User: The target is the putative DNA-binding transcriptional regulator AlpA from Rhizobium.

Target sequence: MTGKPISYTLLSTSDVQKIAPVSNVTLWRWVRNGKFPAPIRVAKNNFWRSDEVGAWMDEMSLRRAAPDRKAPSQARK

Starting nanobody: QLQLVESGGGLVQAGGSMRLSCAASRNIRYQLMGWHRQAPGKQRELVAKILIGYIRYADSVKGRFTISRDNTKNTVYLQMNSLKVEDTAVYYCAAYTNREGATYWGQGTQVTVSS

Modelled complex:
């Protein structure tokens, strides 16, 4: 990190679905197809970095004008 | 529907500071919120956006402005430091949705920076 560190928290699936109100089936289809950030597995649960989810939401708010916008890369599901 | 009310604008000398507030009529914890501004004769431009653990600034304000929020008051803040004459504008609070291009806008608050 150069300058200020990137601050983030871990979001649960429930948190993510409050930000992006879609079904479990849709959320995991998006993850599988690279259309949504991949989760981080902590113990037996999936979590998402809040900075990555925020960036995704920001991109989605702009897609109406620029349909060639890409999804963030993910390391694992 | 979500209603947004800005406050805190006014006249300030260059180099000064000012804090804007945006009170929301509903919980905004999971809502992407932002500030935009429009100077006379110019297009409205992004100033800053905030979500849980996500903050983005326009290059022109980075290091001088700080966006924050208080979820217990359903309020978003914009702390503006080291103000310049070119920061003079009407500042608008916004709440974005993933279903439509334009979301909810406040009525705006005037910020005037005098030299």
């Amino acid at each position: 990190m150069t300058g200020k560190p990137i601050s983030y928290t871990l979001l649960s699936t429930s948190d993510v679905q409050k930000i992006a109100p879609v079904s479990n089936v849709t959320l995991w289809r998006w993850v599988r197809n690279g259309k949504f950030p991949a989760p981080i597995r902590v113990a037996k649960n999936n979590f998402w970095r809040s900075d990555e989810v925020g960036a995704w939401m920001d991109e989605m708010s702009l897609r109406r004008a620029a349909p060639d916008r890409k999804a963030p890369s993910q390391a694992r599901k | 529907q979500l209603q947004l009310v800005e406050s805190g604008g006014g006249l300030v000398q260059a180099g000064g500071s000012m804090r804007l507030s945006c009170a929301a009529s509903r919980n905004i914890r999971y809502q992407l919120m932002g500030w935009h501004r429009q100077a006379p004769g110019k297009q409205r431009e992004l100033v800053a956006k905030i979500l849980i653990g996500y903050i983005r600034y326009a290059d022109s304000v980075k290091g001088r402005f700080t966006i924050s929020r208080d979820n217990t008051k359903n309020t978003v803040y914009l702390q503006m430091n080291s103000l310049k004459v070119e920061d003079t504008a009407v500042y608008y609070c916004a709440a974005y949705t993933n279903r439509e291009g334009a979301t909810y806008w406040g009525q705006g608050t005037q910020v005037t920076v005098s030299s």

The binding outcomes come from modelled structures, so both are computed rather than measured.

What does p.Leu32Ile do in the binder?

Model: It is expected to reduce affinity. Leu32, in CDR1 (numbering is sequential along each chain), rests against target Met57, whereas the isoleucine design has no reliable placement. Branching nearer the backbone may fit this spot poorly. The starting nanobody remains the reference.

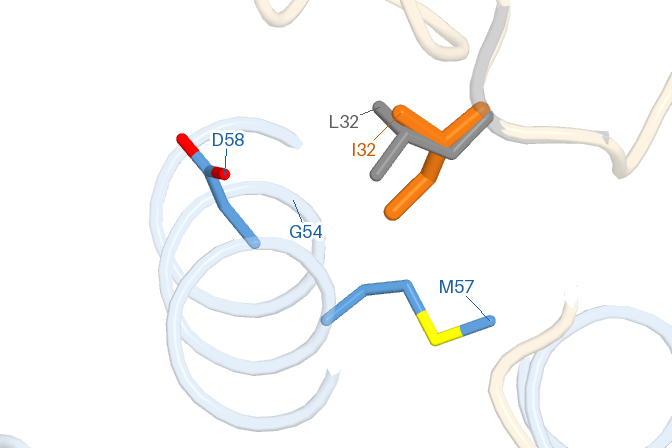
The p.Leu32Ile design overlaid on the reference pose near target Met57 and Asp58, with the old side chain gray, the new one orange and target residues blue. Dashes in these pictures mark polar contacts in a single prediction; a bond that most other predictions lack is treated as absent in the text.

User: What about p.Ile52Asn, p.Tyr54Asp and p.Gly101Gln together?

Model: They are predicted to destabilize the complex greatly, leaving no dependable pose. Binder Ile52 and Gly101 only graze the target, but Tyr54 in CDR2 lies across target Asp51, Gly54, Ala55 and Asp58, hydrogen bonding to Asp58. Aspartate there could repel those acidic residues, although its effect is not isolated.

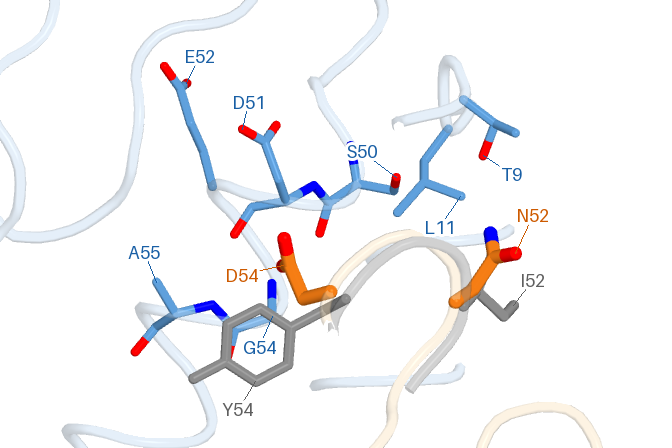
Substitutions p.Tyr54Asp and p.Ile52Asn overlaid on the reference pose beside target Leu11, Ser50 and Asp51.

User: And p.Leu51Met, p.Tyr54Glu and p.Glu100Asp?

Model: This design is computed to be highly unfavorable, and its position is uncertain. In the reference, binder Leu51 contacts target Ile19, while binder Glu100 brushes target Arg64. Replacing the Tyr54 ring with an acid beside an acidic helix is again a plausible cause, but the other substitutions may contribute.

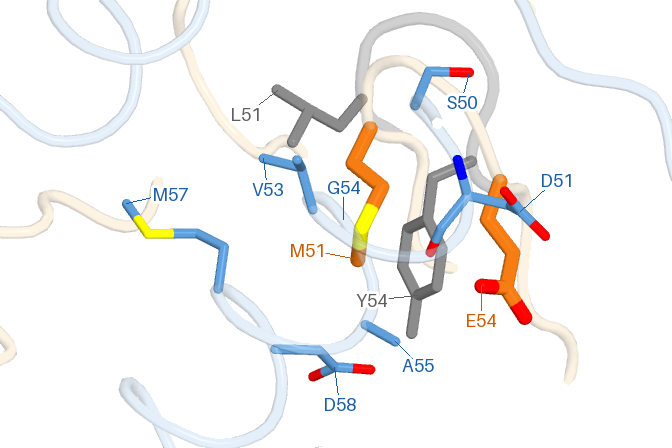
Substitutions p.Tyr54Glu and p.Leu51Met superimposed on the reference pose near target Asp51, Met57 and Asp58.

User: How does p.Arg56Gln fare alone?

Model: Affinity is expected to fall. Arg56 in CDR2 forms a salt bridge with target Asp58, and the glutamine design cannot be placed with confidence. A neutral amide presumably cannot replace that charge pairing.

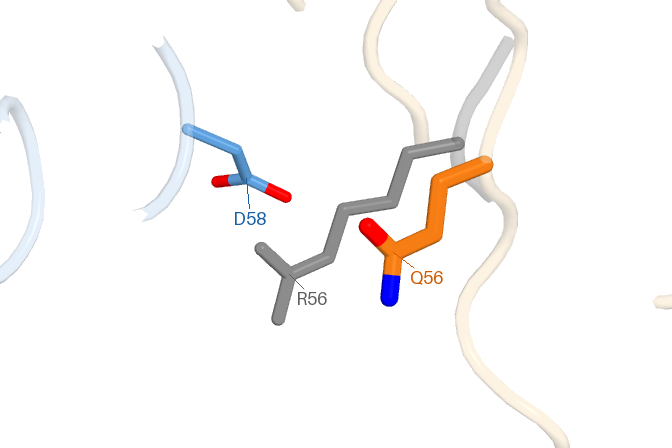
The binder's p.Arg56Gln substitution beside target Asp58.

User: What happens with p.Leu32Lys, p.Arg56Asn and p.Gly101Ala?

Model: A large destabilization is predicted, with no clear binding arrangement. Lysine puts a charge where binder Leu32 meets the nonpolar target Met57, and asparagine removes the charge that pairs with target Asp58. Either could matter, and a role for binder position 101 cannot be excluded.

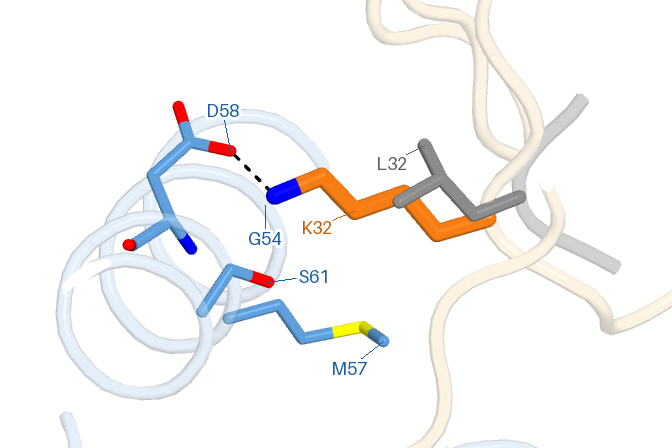
The p.Leu32Lys substitution near target Gly54, Met57, Asp58 and Ser61.

User: And p.Leu32Thr by itself?

Model: It is expected to reduce affinity sharply. No trustworthy pose emerges to compare with leucine's contact on target Met57. Threonine branches early like isoleucine but is also shorter and polar, which may explain the larger penalty.

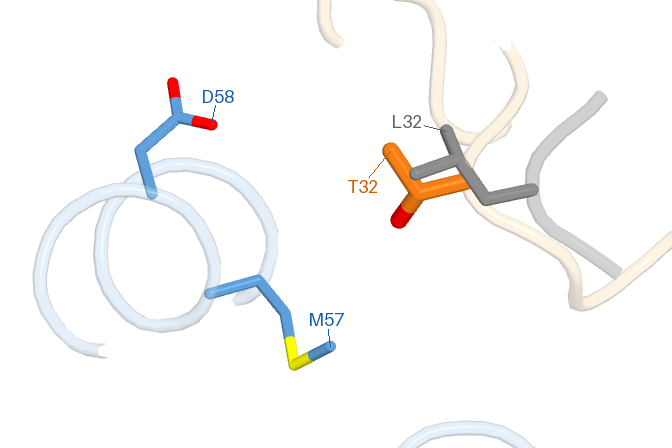
The p.Leu32Thr substitution facing target Met57 and Asp58.

User: What do p.Tyr30His, p.Tyr54Arg and p.Gly101Tyr give?

Model: The combination is computed to be strongly unfavorable, and its contacts are unresolved. Tyr30 in CDR1 normally hydrogen bonds to target Asp15 and leans on Asp15, Lys18 and Ile19. Arginine at binder position 54 might seem suited to the nearby aspartates, yet losing both tyrosines, or adding bulk at 101, may outweigh any attraction.

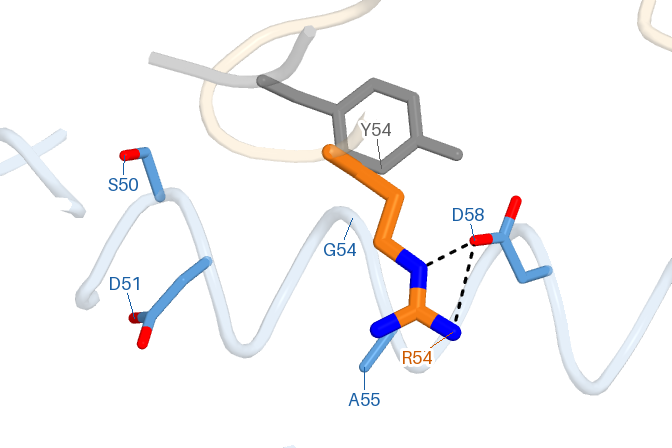
The p.Tyr54Arg substitution alongside target Asp51, Gly54, Ala55 and Asp58.

User: How about p.Tyr96Phe with p.Asn98Ala?

Model: This CDR3 pair is predicted to stabilize the complex, and the design becomes the reference. Tyr96 has no persistent contact, whereas Phe96 settles against target Met57, Met60 and Ser61. Ala98 keeps asparagine's contact with Met57. Shedding polar groups probably suits this methionine-rich patch, though neither substitution can be credited alone.

The pose also shifts. Binder Leu51, Ile52 and Arg99 gain contacts with target Met57, Leu11 and Pro21, respectively, while binder Arg56 loses its salt bridge.

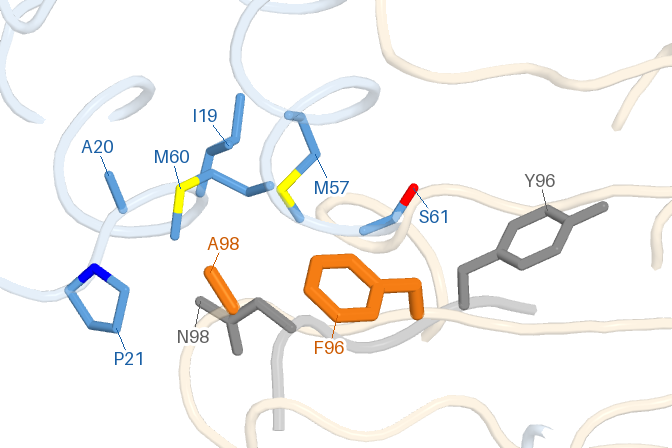
Substitutions p.Asn98Ala and p.Tyr96Phe with target Ile19, Pro21, Met57, Met60 and Ser61.

User: What does p.Leu51Phe do on that background?

Model: It is expected to enhance affinity and is carried forward. Leucine at this CDR2 position touches target Ile19 and Met57; phenylalanine, in a shifted pose, spans target Ser50, Val53, Gly54 and Met57. The broader ring likely covers the helix face more fully. The backbone hydrogen bond to target Ser50 passes from binder Gly53 to Ile52, which now rests on Ser50 instead of target Leu11.

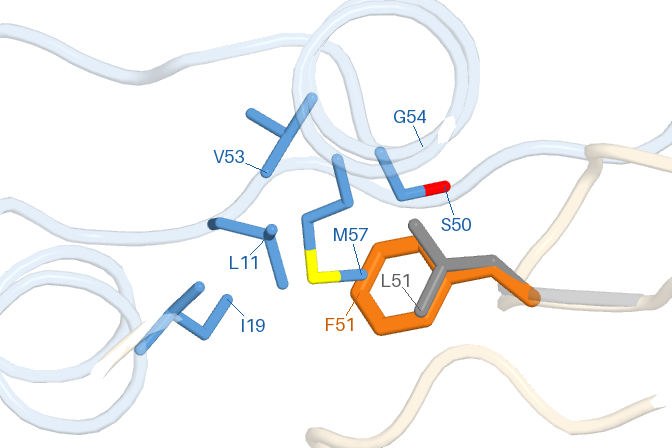
The p.Leu51Phe substitution, with the old binder overlaid on the new pose, near target Ile19, Ser50, Val53 and Met57.

User: And p.Gln31Met, p.Met33Val and p.Arg99Tyr?

Model: Together they are computed to be favorable, so all three enter the reference. Tyr99 in CDR3 keeps arginine's main-chain hydrogen bond with target Ile19 and extends its packing from target Pro21 to Ile19 and Ala20. Binder Phe51 also reaches Ile19. In CDR1, position 31 still only skims target Met57 and position 33 makes no lasting contact. A ring against a nonpolar stretch is the likeliest explanation, though this design does not isolate it.

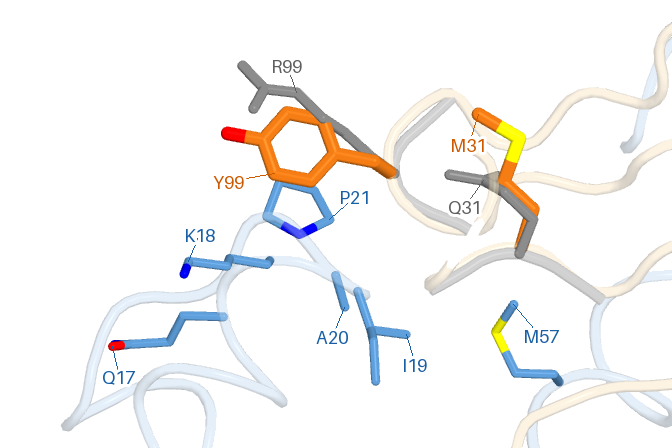
Substitutions p.Arg99Tyr and p.Gln31Met with target Ile19, Ala20, Pro21 and Met57.

User: What is the effect of p.Leu32Tyr?

Model: It is predicted to destabilize the complex substantially. Tyrosine touches target Met57 and Asp58 just as leucine now does, but its neighbors change. Binder Lys49 stops packing against Asp58, binder Tyr54 loses its hydrogen bond to it, and binder Ile52 trades packing on target Ser50 for Leu11. The larger ring may disturb the fit around Asp58, and the reference keeps leucine.

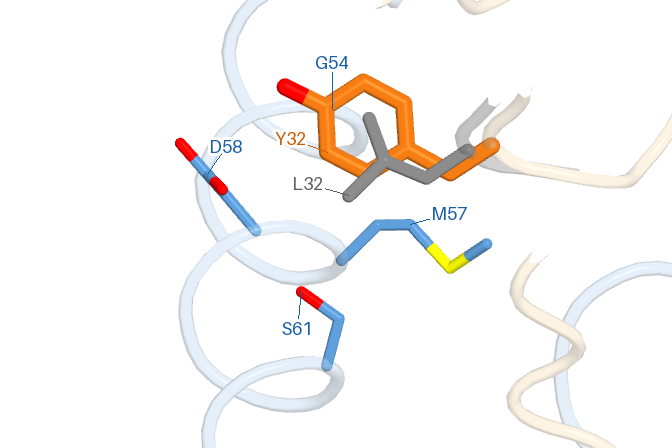
The p.Leu32Tyr substitution beside target Gly54, Met57, Asp58 and Ser61.

User: What if p.Leu32Tyr comes with p.Ile52Arg and p.Gly53Ala?

Model: Greatly reduced affinity is expected again, now without a credible pose. In the reference, binder Ile52 holds target Ser50 through packing and a backbone hydrogen bond, with binder Gly53 lightly touching nearby. Larger residues could crowd this turn, but Tyr32 already carries a heavy penalty alone.

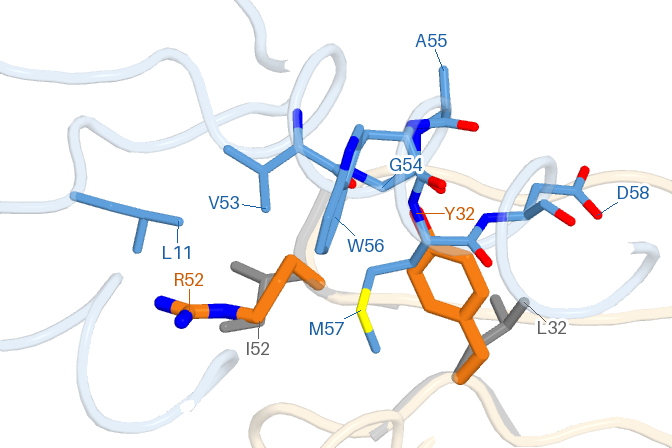
Substitutions p.Ile52Arg and p.Leu32Tyr overlaid on the reference pose near target Leu11, Val53, Met57 and Asp58.

User: How do p.Phe51Arg, p.Phe96Trp and p.Glu100Ala fare?

Model: They are computed to be very unfavorable, and the binder's placement is unreliable. Arginine brings charge to the nonpolar site around target Ile19, Val53 and Met57. Tryptophan enlarges the ring facing target Met60, and alanine removes the salt bridge that binder Glu100 now makes with target Arg69. Any of these could contribute.

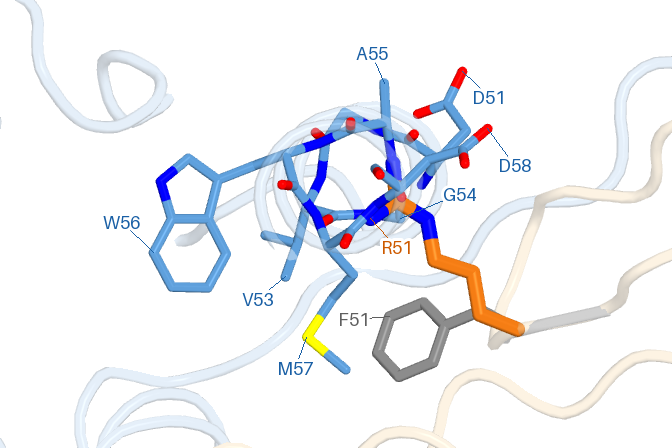
The p.Phe51Arg substitution superimposed on the reference pose along target Asp51 through Asp58.

User: What about p.Arg29Ile, p.Met31Phe and p.Ala102Gln?

Model: Predicted affinity is essentially unchanged, so the reference stays. Binder position 29 makes no regular contact either way, and position 31 remains marginal. Gln102 gives up alanine's packing with target Pro67 and Arg69. Meanwhile, binder Thr97 and Ala98 gain hydrogen bonds to the backbone of target Ile19, and Ala98 meets target Ala20. The gains and losses may cancel.

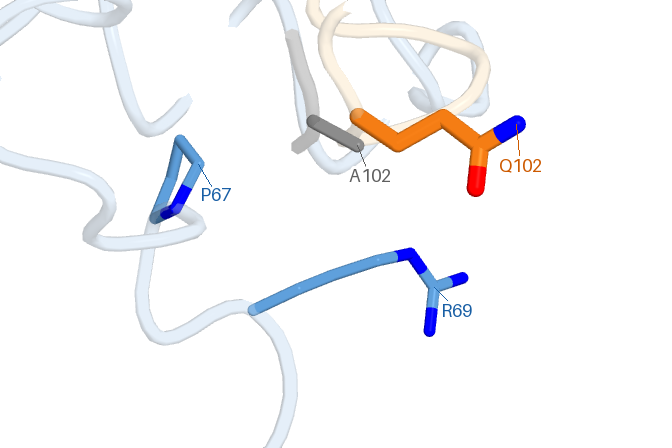
The p.Ala102Gln substitution near target Pro67 and Arg69.

User: And p.Tyr99Arg?

Model: This reversion is expected to reduce affinity. Arginine retains contact with target Pro21 but loses the packing on Ile19 and Ala20 and, in this background, the main-chain hydrogen bond. That supports a contribution from binder Tyr99 itself to the earlier gain, and tyrosine stays.

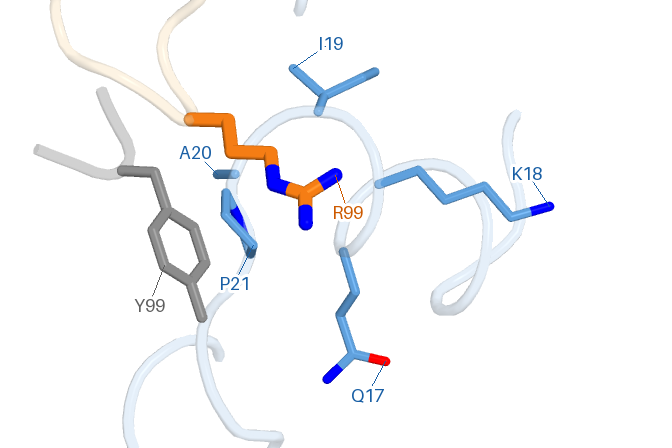
The p.Tyr99Arg substitution beside target Ile19, Ala20 and Pro21.

User: What do p.Tyr30Trp, p.Leu32Phe and p.Arg56Asn do?

Model: They are predicted to destabilize the complex severely, with no well-defined pose. Bulkier side chains replace binder Tyr30, which hydrogen bonds to target Asp15, and Leu32, which sits against target Met57 and Asp58. Binder Arg56, paired with Asp58 again in the current reference, loses its charge. Crowding and lost polar contacts are both plausible but cannot be separated.

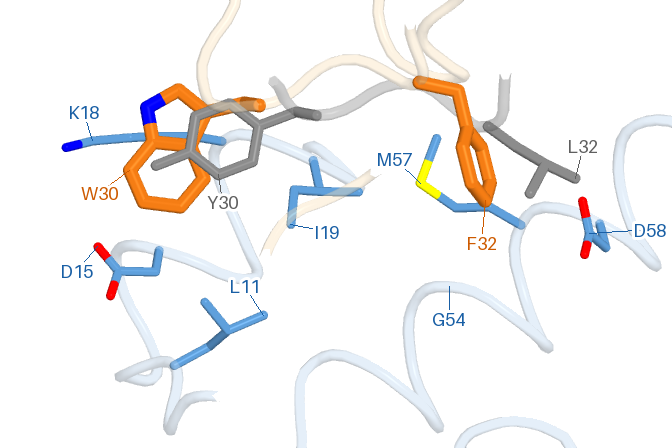
Substitutions p.Tyr30Trp and p.Leu32Phe with target Asp15, Lys18, Ile19, Met57 and Asp58.

User: Which design is best overall?

Model: It carries p.Gln31Met, p.Met33Val, p.Leu51Phe, p.Tyr96Phe, p.Asn98Ala and p.Arg99Tyr. It is computed to be far more favorable than the start, with a confidently modelled interface.

Final sequence: QLQLVESGGGLVQAGGSMRLSCAASRNIRYMLVGWHRQAPGKQRELVAKIFIGYIRYADSVKGRFTISRDNTKNTVYLQMNSLKVEDTAVYYCAAFTAYEGATYWGQGTQVTVSS

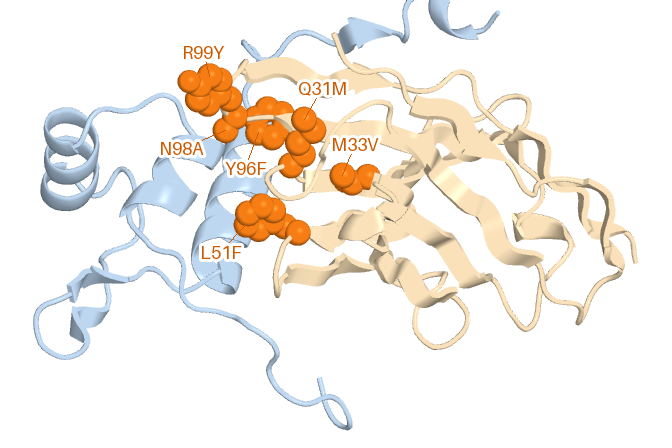
The whole final complex, with the target pale blue, the binder pale orange and side chains that differ from the start as orange spheres.

User: What does this target want from a binder?

Model: The predictions favor nonpolar coverage around target Met57 and Ile19 through Pro21. The binder supplies Phe51, Tyr99 and Phe96, the latter introduced with a small Ala98 that ends up against target Trp56. Leucine is preferred at binder position 32, where isoleucine, threonine and tyrosine are each computed to be unfavorable.

Around this core, the models favor keeping polar partners: binder Tyr30 for target Asp15, and binder Lys49, Tyr54 and Arg56 for target Asp58. Binder Glu100 and Tyr104 engage target Arg69, while the backbones of binder Thr103 and Trp105 pair with the target segment from Pro67 to Ala71.

The predictions argue against neutralizing binder Arg56 or returning position 99 to arginine. Less conclusively, because those substitutions come only in combinations, they also disfavor charges at binder positions 51 and 54 and replacement of Tyr30.